The target is a DUF302 domain-containing protein from Pseudomonadota.

Target sequence: MKMVRVLFAGAVAILWAGAASADVVSAKAKGSYGEVKDSVVLAIQAKGFKIDYTAHIGNMLERTGKDVGSTKRVFGNAEALQFCSAVVSRKMMEDKASNIAYCPYVIALYTLPDDPKTVYVVYRRGLPDVDALLAGIVKEALQ

Starting nanobody, numbered sequentially along its chain: DVQLQASGGGSVQAGGSLRLSCVASQNIFETYITGWYRQVPGSQRERVALIFKGKTLYAGSVEGRFTISRDNAKNSIYLQMNNLKPEDSAVYYCRAFRGNSYWGQGTQVTVSS

The predicted pose of the binder on its target:
Amino acid sequence: MKMVRVLFAGAVAILWAGAASADVVSAKAKGSYGEVKDSVVLAIQAKGFKIDYTAHIGNMLERTGKDVGSTKRVFGNAEALQFCSAVVSRKMMEDKASNIAYCPYVIALYTLPDDPKTVYVVYRRGLPDVDALLAGIVKEALQ
Amino acid sequence: DVQLQASGGGSVQAGGSLRLSCVASQNIFETYITGWYRQVPGSQRERVALIFKGKTLYAGSVEGRFTISRDNAKNSIYLQMNNLKPEDSAVYYCRAFRGNSYWGQGTQVTVSS
């Protein structure tokens, strides 16, 4: 079973993301950006979710760099996939309406300019039920 | 070691149809992201169609014309290609991916105008 390798890769990626970032979970995958993104999208859809919006973060930084006085290239590719769960999100908001701030859920992907075959898959921790859902999606996608 | 065997390529006129098949040496299609890529000489391989746990992704250029499917009993995936265009001419490769990637040898599809 190849599942054992994915568990170690997840732990290594967390260490590489810096243990100081308690709010961000980071995993790495080898492959092209498009291939890893396809895996994450399919894992989200396999849970029965629809991606409601994709934020093109890398494109936004490239488009706006001169307007804000910065031309540093931060990413090769970078996008944030936004989706919500009718079941989990509804339960959270029924418990406390201000929990709307945790929806949509976001899984982001990026590459660094000098290493296009290492794709980072990241999300923010928040509520325990959401954290568990996002961890499961990322594990499935990167296995 | 997993082996993938692609078949079903050939020559057809524009507007025609072909069905590609990919058979795996082991039962992997239930747990792997699987599907089809294509490559024209001088270009990178591009994703054509993927299937995972009943969900599919298609390249925009083939959506509505190509259909990927899986047959668990035959340990196979298929690509039904309808309304073929000359720009669909390429070597088609099947792939299975879960951490590691396994590729078939490819099958040539040639669409004449």

All structures and binding outcomes here are computed, not measured.

How does F97R, in the binder's CDR3, change binding to the target?

Prediction: It boosts binding. F97 only grazes target S39, whereas arginine hydrogen-bonds to that serine and to the backbone of target E35, and the pose shifts. A long hydrogen-bond donor seems to suit this polar stretch of helix better than a phenyl ring. The mutant becomes the best design so far.

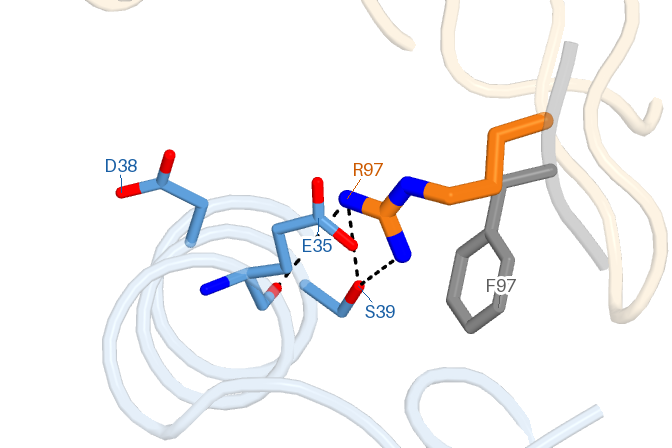
F97R beside target E35, D38 and S39, with the old side chain gray, the new one orange and target residues blue. In every panel, a dashed line is a polar contact in that particular model; the description keeps to bonds found in a majority of the models.

Can the K55Y/R97K mutant, altered in CDR2 and CDR3, out-bind the best design so far?

Prediction: No, it falls short. Y55 keeps the lysine's contact with target Q45 and adds A46, but K97 makes neither of the arginine's hydrogen bonds. As the pose shifts, binder K53 leaves target A46 and binder R98 loses its hydrogen bond to target Q143. Either replacement could be responsible, and neither is kept.

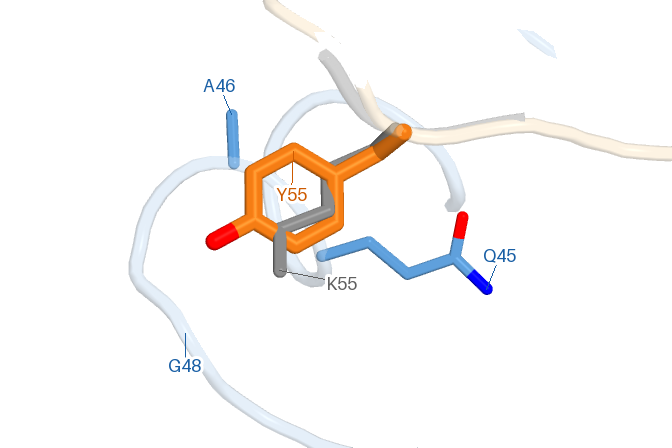
K55Y with target Q45, A46 and G48.

I need a binder at least as good as the best design so far. Does L50G/F52M, in CDR2, clear that bar?

Prediction: No, it misses by a wide margin. Binder L50 ordinarily rests against target D38 and L42, and F52 against L42, A46 and E140. The mutant cannot be placed reliably on the target. Removing so much nonpolar cover from L42 is a plausible cause, though the replacements' separate effects are unknown.

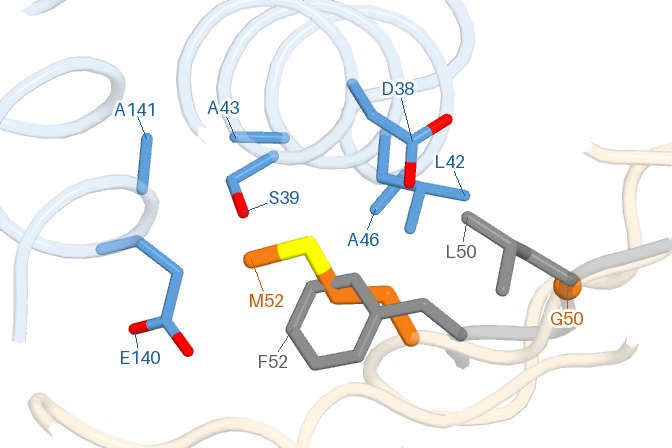
L50G/F52M with target D38, S39, L42, A43, A46, E140 and A141.

Does F52G, in CDR2, improve recognition of the target?

Prediction: No, recognition worsens sharply, and no dependable pose emerges. Glycine has no side chain to bridge target L42, A46 and E140, which suggests that the binder's ring is a main anchor.

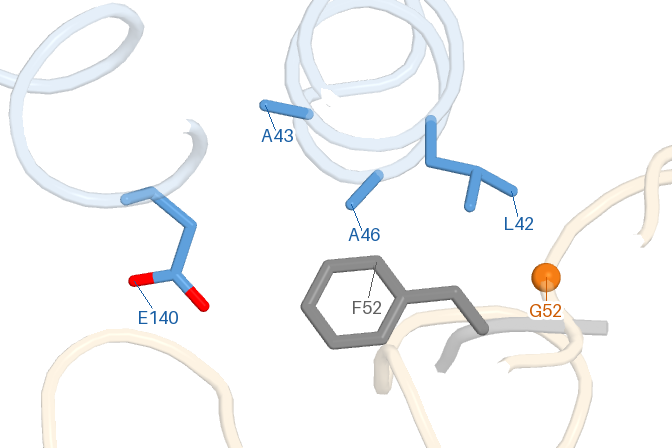
F52G with target L42, A43, A46 and E140.

Is there any binding benefit from K55M/T56W in CDR2?

Prediction: None; the pair is a serious liability. M55 touches target A46 as well as the original partner, Q45, while W56 merely brushes target L42 and Q45, as threonine does. These contacts do not explain so large a drop.

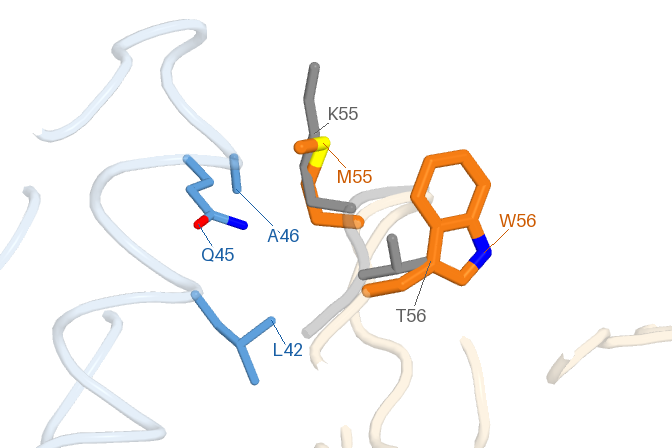
K55M/T56W with target L42, Q45 and A46.

Would the CDR2 mutant K53T be a stronger or a weaker candidate for binding?

Prediction: Much weaker, it seems. Binder K53 lies against target A46 and forms a salt bridge with E140. With threonine, the binding arrangement becomes uncertain. A short, neutral side chain presumably cannot replace the lysine's reach and charge.

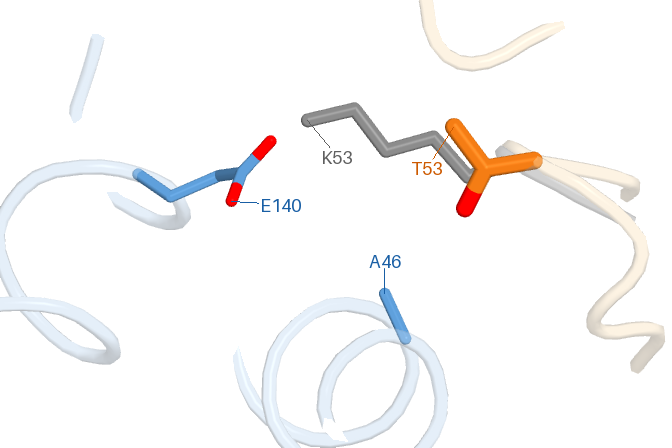
K53T laid onto the earlier design's pose, with target A46 and E140.

What does F52Y/G99K, spanning CDR2 and CDR3, do to binding?

Prediction: It strengthens binding. Y52 preserves the ring's contacts with target L42, A46 and E140, and its hydroxyl allows a new hydrogen bond to E140. K99 retains the glycine's backbone-to-backbone hydrogen bond with target Q143. The new bond is an appealing explanation, but neither replacement is tested alone. Both join F97R in the best design so far.

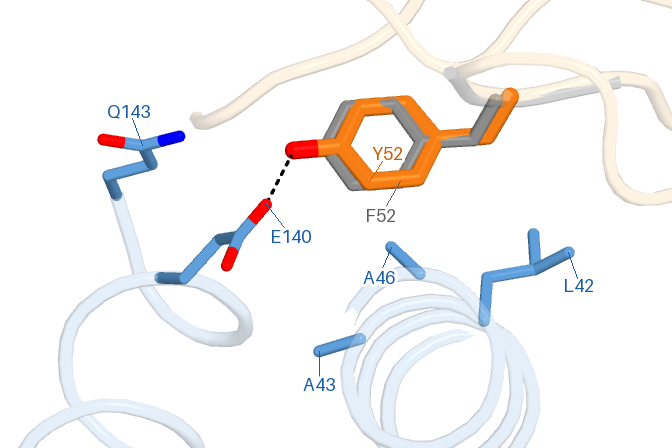
F52Y with target L42, A43, A46, E140 and Q143.

Can K55L/N100G, in CDR2 and CDR3, beat the best design so far?

Prediction: No, it binds less well. Leucine adds target A46 to the Q45 contact, but binder Y52 and K53 lose A46, and binder L50 loses target L42. Neither asparagine nor glycine at binder position 100 engages the target steadily, so suspicion falls on the leucine.

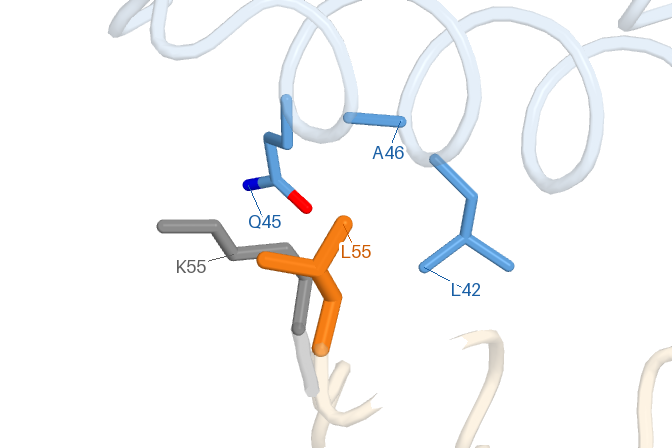
K55L from the double mutant, with target L42, Q45 and A46.

Does K55L alone at least match the best design so far?

Prediction: No, it falls short. L55 again reaches target A46, and binder L50, Y52 and K53 lose the same contacts. This replacement is therefore enough to do the damage, perhaps because its new contact comes at its neighbors' expense.

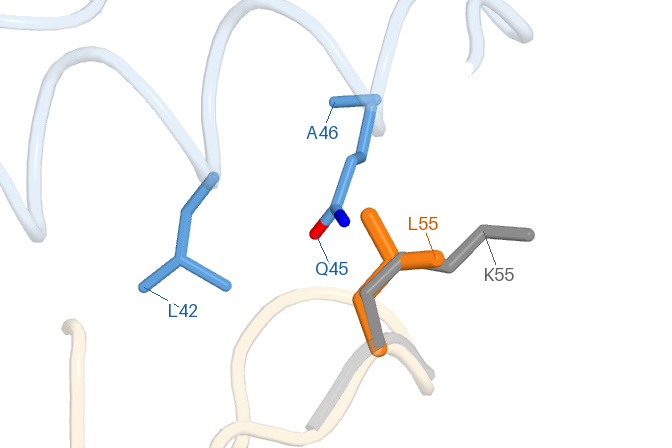
K55L with target L42, Q45 and A46, the old binder laid onto the new pose.

Is the target recognized better with R95N in CDR3?

Prediction: No; recognition is essentially unaffected. Binder R95 forms a salt bridge with target E35, while asparagine makes no lasting contact. The bridge appears dispensable, possibly because binder R97 also engages E35. With no gain, R95 stays.

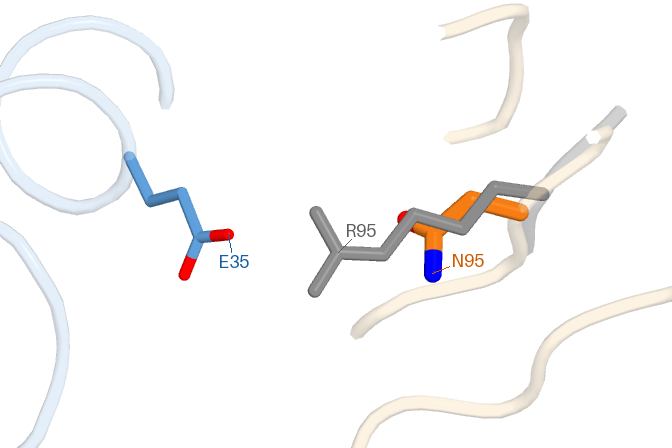
R95N with target E35.

Any binding benefit from L57V in CDR2?

Prediction: No benefit, and no real harm. Leucine lies against target D38, V41 and L42, whereas the shorter valine reaches only L42. A smaller nonpolar side chain apparently suffices here. The binder retains L57.

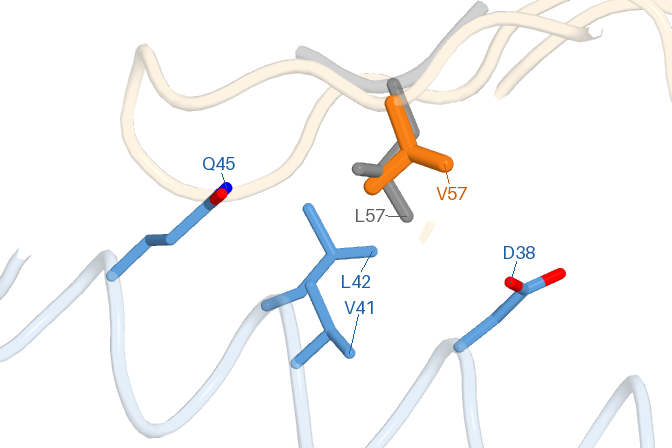
L57V with target D38, V41, L42 and Q45.

Is E30S/K55L, in CDR1 and CDR2, a stronger or a weaker candidate?

Prediction: Weaker, it seems. Binder position 30 has no consistent target partner as glutamate or serine. L55 once more gains target A46 while binder L50, Y52 and K53 shed contacts. The result resembles K55L alone, and E30S does not rescue it.

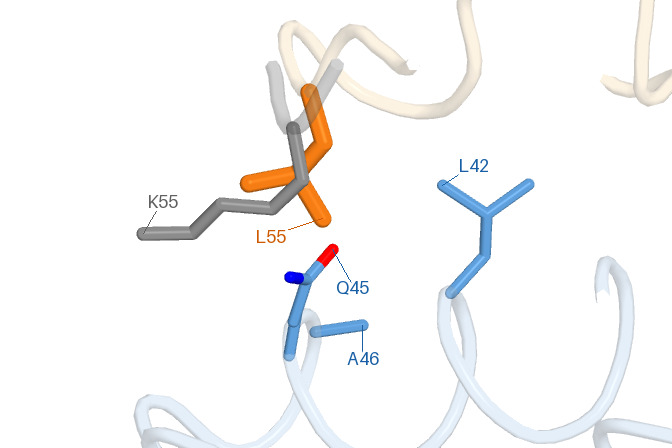
K55L from this mutant, with target L42, Q45 and A46.

How does T56S, in CDR2, affect binding?

Prediction: It leaves binding about as is. Threonine skims target L42 and Q45; the serine mutant instead makes a hydrogen bond to Q45 involving the backbone. Either small hydroxyl side chain seems acceptable, and T56 remains.

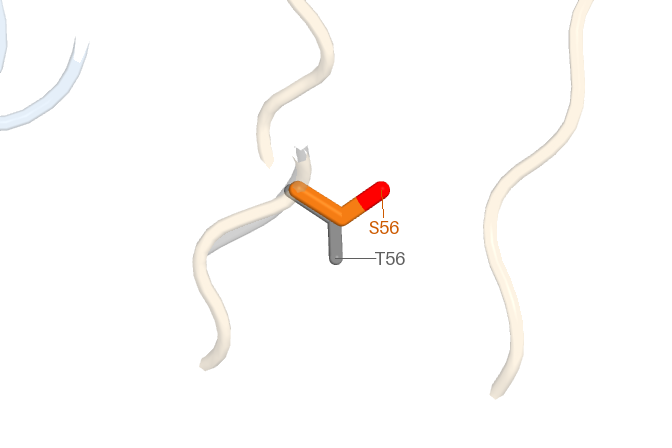
T56S, with no target residue near enough to be drawn.

Can the CDR2 mutant Y52R out-bind the best design so far?

Prediction: No, it is weaker. Arginine hydrogen-bonds to the backbone of target E140 but gives up the tyrosine's packing against L42, A46 and E140. Binder K55 picks up target A46, while binder K53 loses it and binder L57 loses target L42. A flexible, charged side chain seems a poor substitute for a ring on this partly nonpolar surface.

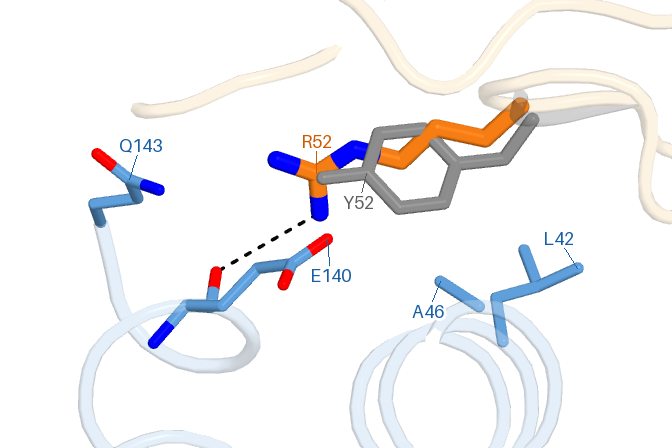
Y52R with target L42, A46, E140 and Q143.

Does L57K, in CDR2, hold its own against the best design so far?

Prediction: No, it falls short. Lysine keeps contact with target D38 and L42 and adds a salt bridge to D38, but loses V41. Since valine also loses V41 without penalty, the likelier cost is placing a charge beside the nonpolar L42.

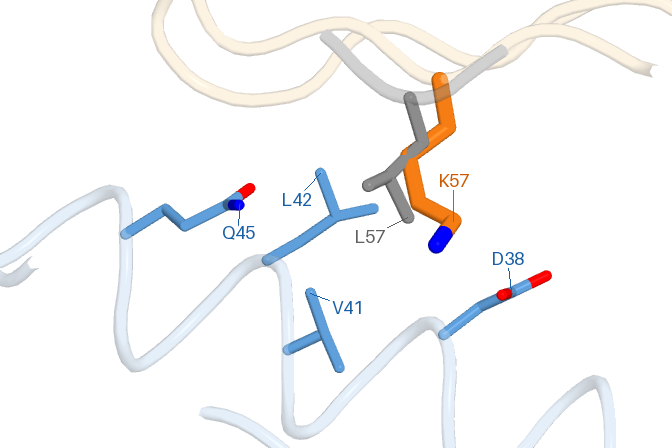
L57K with target D38, V41, L42 and Q45.

The best design overall is F52Y/F97R/G99K. It is predicted to bind far better than the starting nanobody, and its interface is modelled with moderate confidence.

Final sequence: DVQLQASGGGSVQAGGSLRLSCVASQNIFETYITGWYRQVPGSQRERVALIYKGKTLYAGSVEGRFTISRDNAKNSIYLQMNNLKPEDSAVYYCRARRKNSYWGQGTQVTVSS

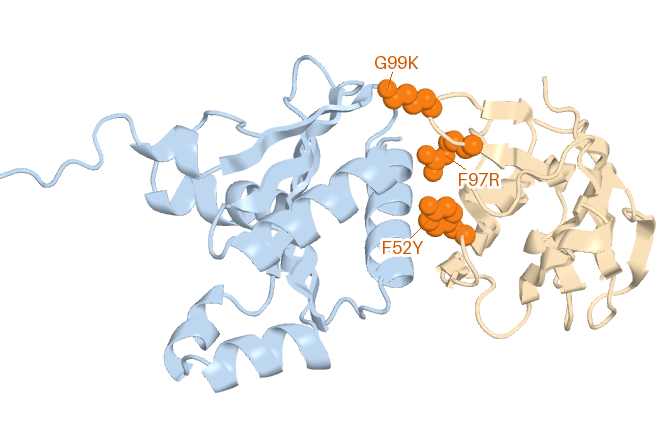
The final complex, with the target pale blue, the binder pale orange and side chains that differ from the start as orange spheres.

So what does this target want from a binder?

The predictions favor nonpolar cover over the target's helical L42, supplied by binder I33, L50, Y52 and L57. Position 52 does best with an aromatic ring, and position 57 with leucine or valine. Around that center, they favor lysine at 53 to pair with target E140, lysine at 55 against target Q45, and arginine at 97 to hydrogen-bond with target S39 and the E35 backbone. Framework R47 pairs with target D38, and binder R98 and K99 hold target Q143, though these contacts are not tested individually. Binder position 95 tolerates asparagine, and position 56 serine.

The predictions argue against glycine or arginine at 52, threonine at 53, leucine at 55 and lysine at 57. Every mutant that replaces K55 fares worse, although only leucine is tried alone. An added contact is no guarantee of better predicted binding, especially when neighboring residues lose theirs.